The starting design is an 88-residue minibinder that lays its second helix and part of its sheet against a bacterial zinc finger DksA/TraR C4-type domain-containing protein. Every structure and effect described here is a computed prediction, not a measurement.

Target sequence: MIDAQKYKGRLEEELSKLEEELKSVGHINPKNPADWEASAPNMNVDKADKNEMADAIEEYETNTAVLKELEIRYNNVKKALKKIEDGTYGVCEISGEEIEEDRLNANPAARTCKNHIEEEVSLSS

Starting design: SPLKRIPSPNPASMIYDLEYEEGKAVIIAVRLIEPDKKLAEEVEKIARELNEKVKKAKTLDEVLKLIVAFRRRVMRKFPGLIRSIDLV

Backbone model:
């Protein structure tokens, strides 16, 4: 039997940190993603700049992937807190069985048991 | 500390618990297309390198950058053999 209150404090703390991270880091540069993209196709094609341009594109792709992962984790923590409120915490969204305690200890926002980890990334937000 | 694994009932899946900044962690699952002991050992060597870098990270953002780089490296090194590498 899963004791949801055991995990509530961790989830609340994680939610606060994720909100802080999303606000403070600015991984999406909302002012300048178009500026960065626009400068990449510009006619200023000094061939020595190709390596710098490739590095900048890779860094942008990395930052975009990181921001996406932060948003996913934030939404999963919010869902977990809602489940605690609704009395459905700790139930695998795929099988309906209880999520393993070692999985919840490692990630209190887990949405699936270990048998369905592959399918977790396909679940809706 | 050494690389921590969470036992998985799927023999093609390796679940790693990556601790950063005292008491915090990120969990990743590396899924192979098929069970393969030699491939799993090769991937685990790279995961140990990741673990050492993650221990020095201070923020989740830094950890996620390391994980994205790990995913890119592993997918490139073993094309067609890795089903996915996901945060779980």
């Amino acid at each position: 039997m899963i004791d949801a209150q055991k995990y509530k404090g961790r989830l609340e703390e994680e939610l606060s940190k994720l909100e802080e991270e999303l606000k403070s880091v600015g991984h999406i540069n909302p002012k300048n993603p178009a500026d960065w993209e626009a400068s990449a196709p510009n006619m200023n094609v000094d061939k020595a700049d190709k390596n710098e341009m490739a590095d900048a594109i890779e860094e942008y792709e990395t930052n975009t992937a990181v921001l996406k992962e932060l948003e996913i984790r934030y939404n999963n923590v919010k869902k977990a807190l809602k489940k605690i409120e609704d009395g459905t915490y700790g139930v695998c969204e795929i099988s309906g069985e209880e999520i393993e305690e070692d999985r919840l200890n490692a990630n209190p926002a887990a949405r699936t048991c270990k048998n369905h980890i592959e399918e977790e990334v396909s679940l809706s937000s | 500390s050494p690389l921590k694994r969470i036992p998985s009932p799927n023999p093609a899946s390796m679940i790693y618990d990556l601790e950063y900044e005292e008491g915090k962690a990120v969990i990743i699952a590396v899924r192979l297309i098929e069970p393969d002991k030699k491939l799993a050992e090769e991937v685990e060597k790279i995961a140990r390198e990741l673990n050492e870098k993650v221990k020095k990270a201070k923020t989740l953002d830094e950890v996620l950058k390391l994980i994205v780089a790990f995913r890119r490296r592993v997918m490139r090194k073993f094309p067609g053999l890795i089903r996915s590498i996901d945060l779980v």

On the binder's helix 2, L60, L64 and V68 cover a helical stretch of the target that includes T62, A65, V66 and L70. Binder R71 and R72 form salt bridges with target E69 and E58, respectively, while the binder's strands reach target A106, I117, E118 and V121. Each round mutates the binder from the baseline, meaning the best design so far.

In round 1, with R31M and L60D in place, the binder is predicted to underperform the baseline. M31 on strand 3 rests against target E118 as the arginine does, but D60 gives up the leucine's contact with target L70. A carboxylate is plausibly a poor partner for that nonpolar side chain, though the mutations are not tested separately.

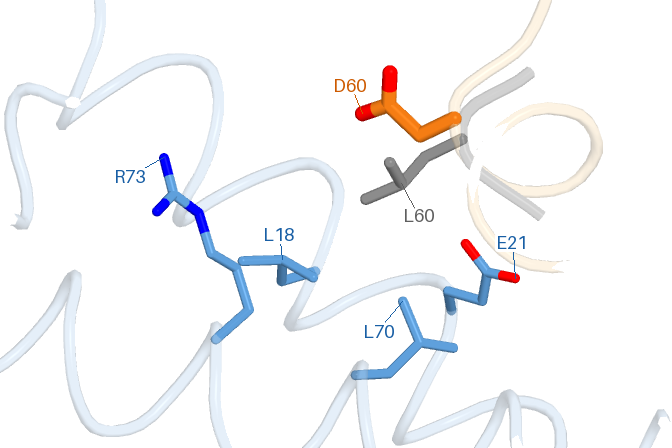
L60D beside target L18, E21, L70 and R73, with the old side chain in gray, the new one in orange and target residues in blue. Here and below, any dashes link polar atoms that lie close in one sampled model; the text follows the consensus of the predictions, so the two can differ.

Round 2 pairs A25V with L64I, and the predicted trend in binding is flat. I64 covers the same target V66, E69 and L70 as the leucine. On strand 3, V25 picks up target A106 while binder I27 loses it, which may amount to an even trade. Neither mutation is kept.

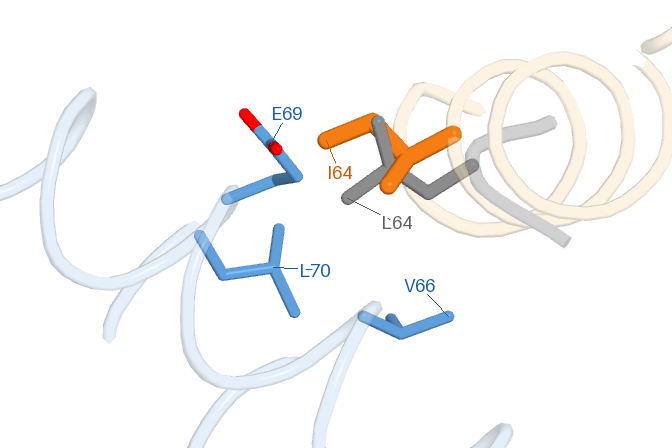
L64I with target V66, E69 and L70.

When round 3 applies R31M and R72H, binding should persist about unchanged, so the baseline stays. M31 again meets target E118. H72 loses the arginine's salt bridge to target E58 and hydrogen bond to target T62, so these look dispensable. Tolerance of R31M here also points to L60D as the likelier cost in round 1.

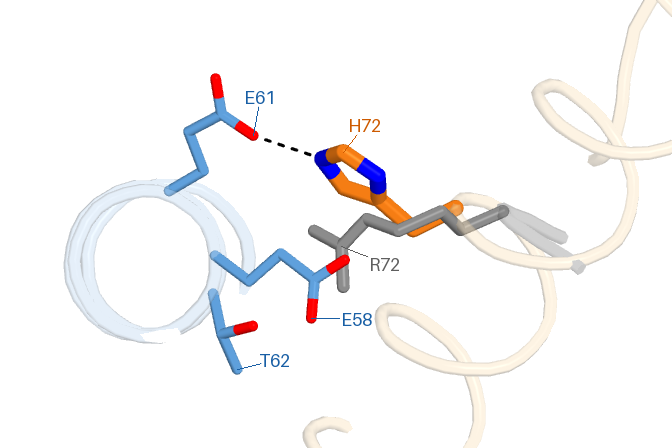
R72H with target E58, E61 and T62.

The round 4 binder, carrying A25W, shows a large loss of predicted affinity against the baseline. The alanine on strand 3 only grazes target R73, and the tryptophan variant cannot be placed reliably on the target. The ring may be too bulky for this spot, but there are no dependable contacts to confirm that.

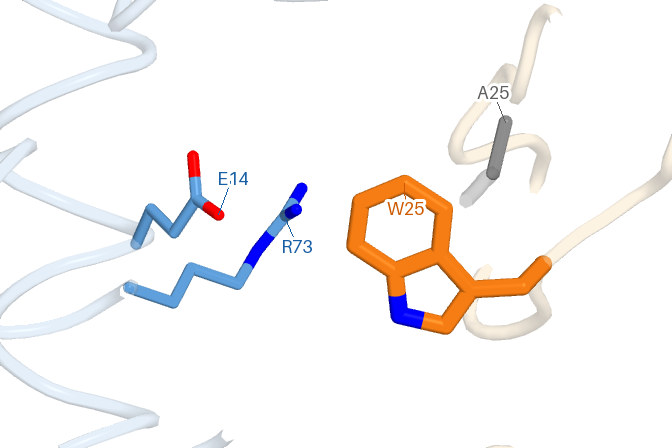
A25W laid onto the earlier design's pose, with target E14 and R73.

In round 5, D17F and R71S together sharply weaken predicted binding. F17 on strand 2 settles against target A106, which the aspartate hardly reaches, while S71 loses the salt bridge to target E69. New salt bridges from binder R31 and R72 do not compensate. Either the lost charge pair or the added ring could be responsible.

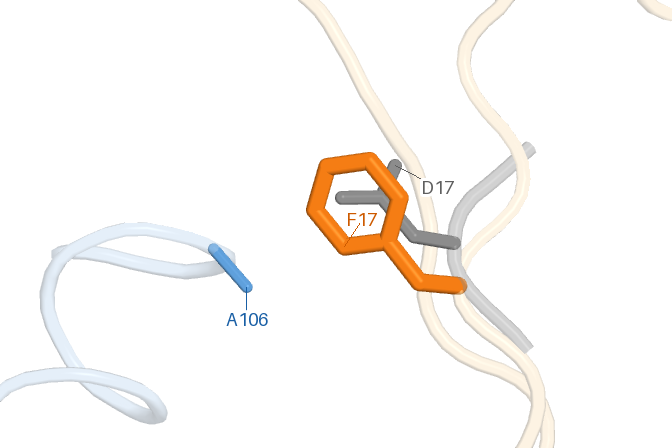
D17F with target A106.

Predicted binding with D61T and L87I improves in round 6. On helix 2, D61 holds a negative charge close to target E21, whereas T61 keeps the backbone hydrogen bond to that residue and adds side-chain hydrogen bonding. I87 on strand 4 lies against target E69, as the leucine does. Relief of repulsion is a reasonable explanation, though the mutations are not isolated and hydrogen bonds also appear from binder S8 to target E118 and from binder A25 to target A106. Both mutations enter the baseline.

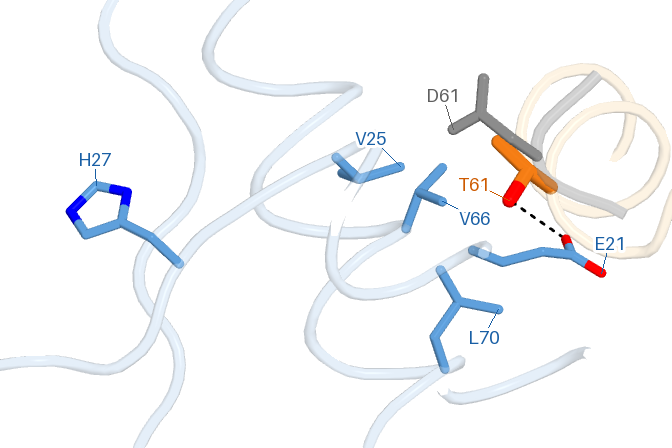
D61T with target E21, V25, H27, V66 and L70.

With S8N and L60A in place, the round 7 binder is expected to fall short of this baseline. N8, in a loop, loses the serine's hydrogen bond to target E118. A60 scarcely reaches target L70, where the leucine covers both that residue and target R73. The loss could come from either site, but it fits a need for nonpolar bulk at position 60.

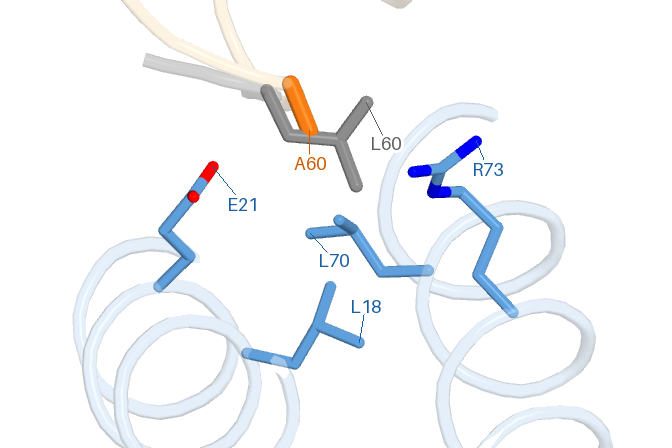
L60A with target L18, E21, L70 and R73.

Round 8 brings N10D and L64V, and computed binding moves in neither direction. V64 still reaches target V66, E69 and L70, suggesting that a smaller aliphatic side chain suffices. Loop residue 10 goes from brushing target E118 to placing a like charge near it, with no evident net cost. The baseline is unchanged.

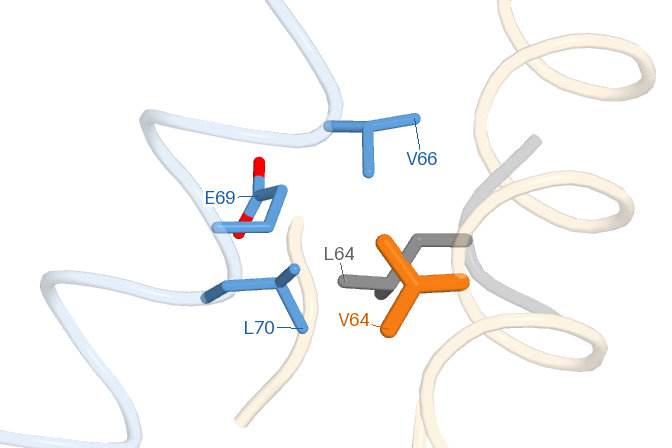
L64V with target V66, E69 and L70.

When D17Q and K65R are applied in round 9, binding is predicted to strengthen. Position 17 stays at the fringe of target A106. K65 on helix 2 only skims the target, but R65 forms a salt bridge with target E59, hydrogen bonds to target N63 and lies across target T62 and V66. Arginine's reach and broad charged head probably suit this acidic, polar patch, although removing the charge at 17 may also help. Both mutations carry forward.

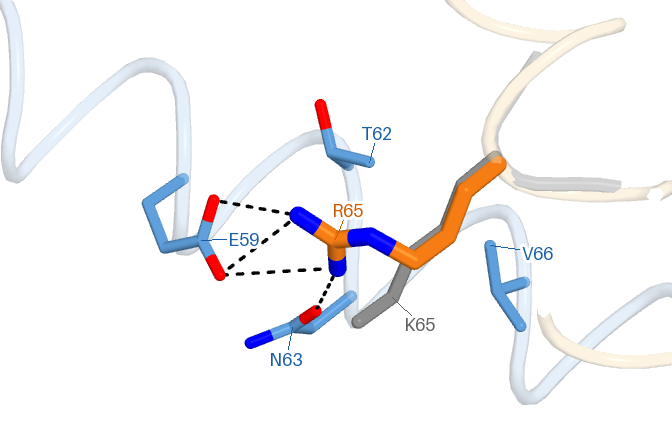
K65R with target E59, T62, N63 and V66.

Compared with the baseline, the round 10 binder carrying K24Y shows essentially no change in modelled affinity. The lysine on strand 3 sits near the like charge of target K17, while the tyrosine leans on target E14. Packing lost at binder R65, V68 and D86 may offset any benefit, and the mutation is dropped.

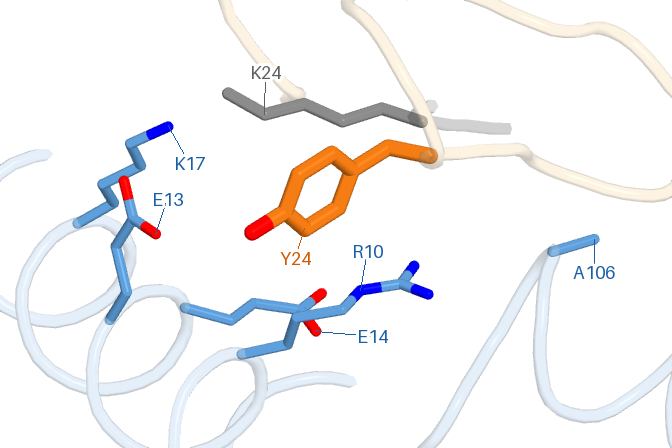
K24Y with target R10, E13, E14, K17 and A106.

In round 11, L60R and R72H greatly weaken predicted binding. R60 gains salt bridges to target E14 and E21 and meets target L18, but it leaves target L70 and brings a positive charge near target R73. Binder T61 loses its hydrogen bonds to target E21, and H72 keeps none of the arginine's contacts. Since R72H is tolerated in round 3, L60R is the likelier cause: new salt bridges need not repay disrupted packing.

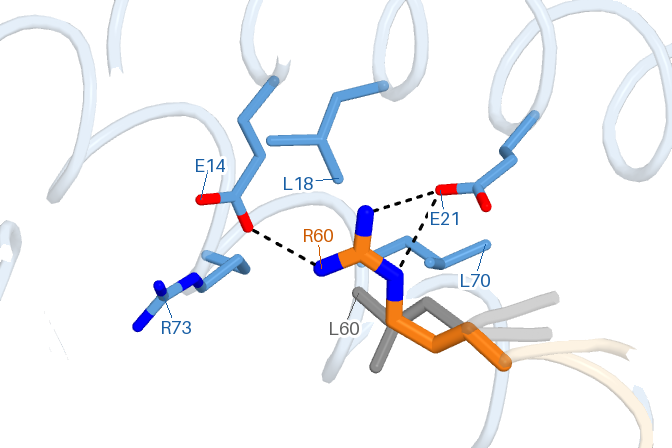
L60R with target E14, L18, E21, L70 and R73.

Modelled binding with P9K and F78Y holds in round 12. Both sit in binder loops. Position 9 only grazes target N115 before and after, and neither ring at 78 makes lasting contact with the target, which probably explains the lack of effect. Neither is retained.

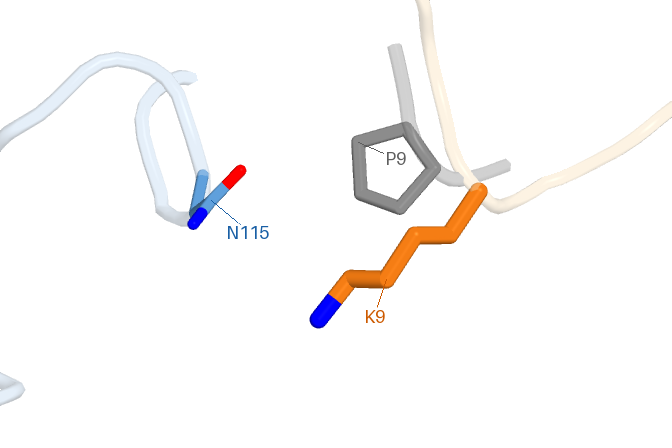
P9K with target N115.

With A25P and R65K in place for round 13, the binder is predicted to trail the baseline. K65 stays against target T62 and V66 but loses the salt bridge to target E59 and the hydrogen bond to target N63. This agrees with round 9 without isolating the arginine. P25 touches target A106 as the alanine does, but proline lacks a backbone NH and could distort the strand.

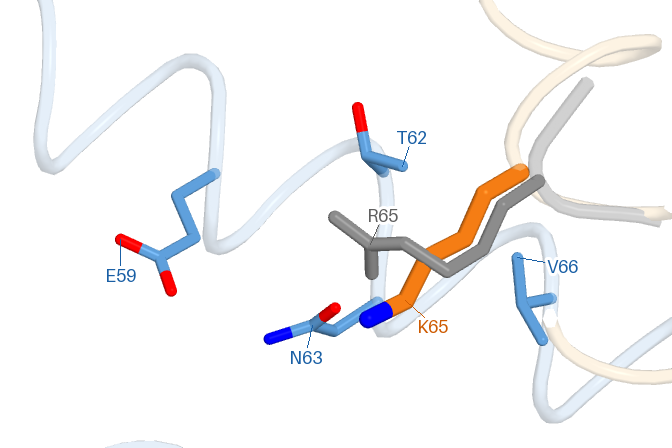
R65K with target E59, T62, N63 and V66.

Round 14 tests I87K, and the forecast for binding is level. The lysine keeps the isoleucine's packing against target E69 and adds a salt bridge to it. Binder I15, R65 and V68 each shed some packing, perhaps cancelling that gain. I87 remains in the baseline.

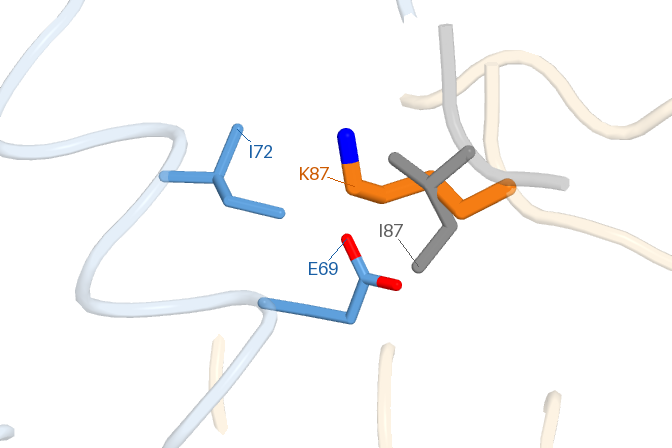
I87K with target E69 and I72.

When round 15 applies V26L and V88I, binding is expected to stay much the same. L26 on strand 3 presses on target R73, which the valine hardly meets, and the terminal I88 extends its contact from target I117 to target E120 and V121. Binder I15 meanwhile loses target I117, so the added bulk may mostly redistribute contact. Neither mutation is kept.

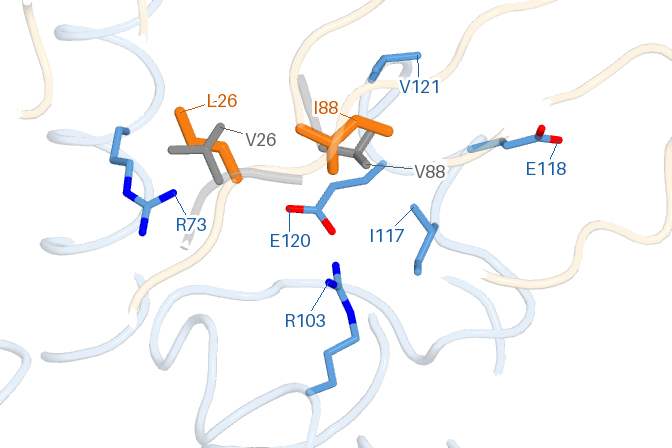
V88I and V26L with target R73, R103, I117, E118, E120 and V121.

The round 16 binder, carrying A29I, shows a gain in predicted affinity over the baseline. The alanine on strand 3 scarcely reaches target E118, whereas the isoleucine rests on both target I117 and E118. It likely fills space beside their nonpolar carbons that a methyl group leaves open. The backbone hydrogen bond between binder A25 and target A106 also returns, though it does so in neutral rounds too. A29I joins the baseline.

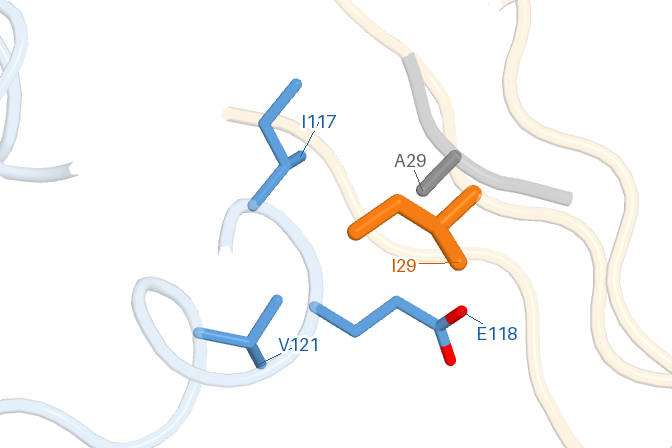
A29I with target I117, E118 and V121.

In round 17, V68M and I87V leave predicted binding about unchanged. M68 on helix 2 adds target A65 to the valine's contact with target T62, and V87 stays against target E69. Both sites seem to accept nonpolar side chains of different sizes, and the baseline stands.

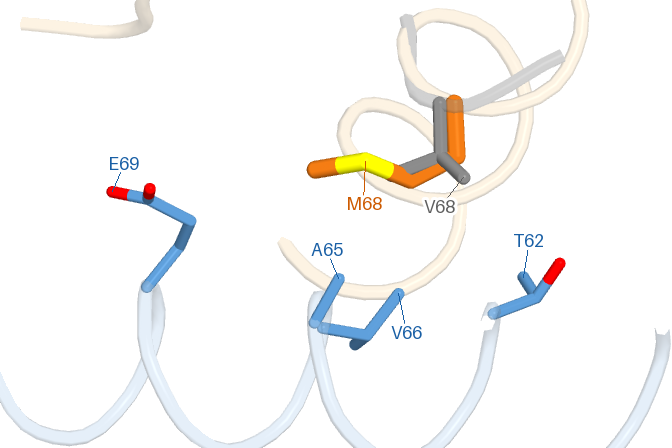
V68M with target T62, A65, V66 and E69.

Computed binding with R76E holds in round 18. The arginine on helix 2 forms a salt bridge with target E58, while the glutamate has no stable target partner. As in round 3, a charge pair with target E58 appears to contribute little, possibly because water competes for it. The mutation is not kept.

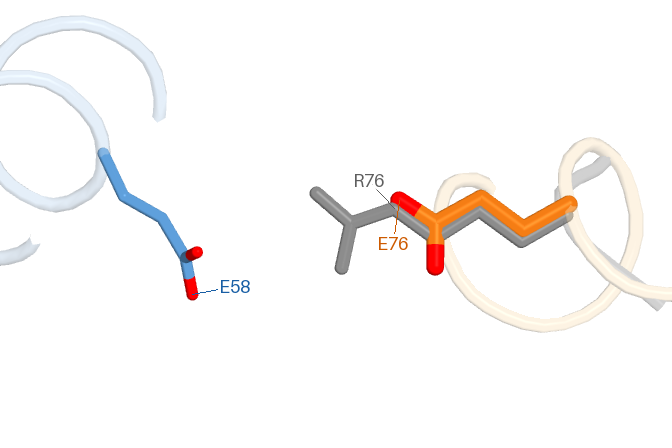
R76E with target E58.

The best design overall is the round 16 variant, which carries D17Q, A29I, D61T, K65R and L87I. Its predicted binding ranks far above that of the start, and its interface is modelled with confidence.

Final design: SPLKRIPSPNPASMIYQLEYEEGKAVIIIVRLIEPDKKLAEEVEKIARELNEKVKKAKTLTEVLRLIVAFRRRVMRKFPGLIRSIDIV

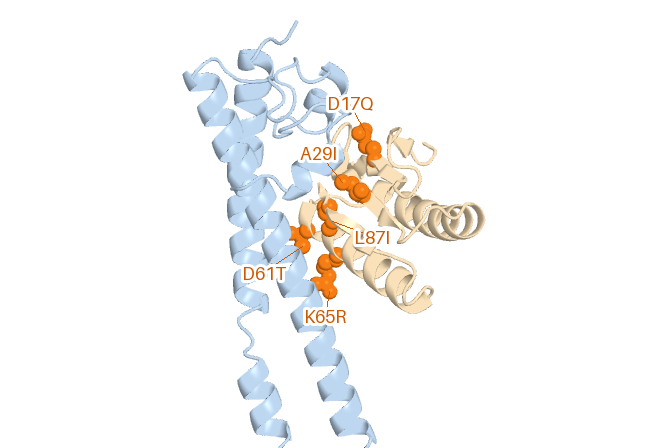
The whole final complex, with the target in pale blue, the binder in pale orange and the side chains that differ from the start as orange spheres.

Against this target, the predictions favor a binder helix with a nonpolar face and polar flanks. Binder position 60 does best as leucine against target L70 and R73; every variant with aspartate, alanine or arginine there fares worse, though each carries a second mutation. Position 64 covers target V66, E69 and L70 about equally well as leucine, isoleucine or valine. On the flanks, the favored designs have a neutral threonine at 61 to hydrogen bond with target E21, and an arginine at 65 to reach target E59 and N63. Both preferences are inferred from paired mutations.

On the binder's sheet, the predictions favor isoleucine at 29 against target I117 and E118, the only gain traced to a single mutation. Position 25, beside target A106, is best kept to alanine or valine, avoiding tryptophan and treating proline with caution. The combination of D17F and R71S is also one to avoid. The substitutions tried at binder positions 24, 76 and 87 suggest room to vary, and an extra salt bridge is not in itself a reason to expect tighter binding.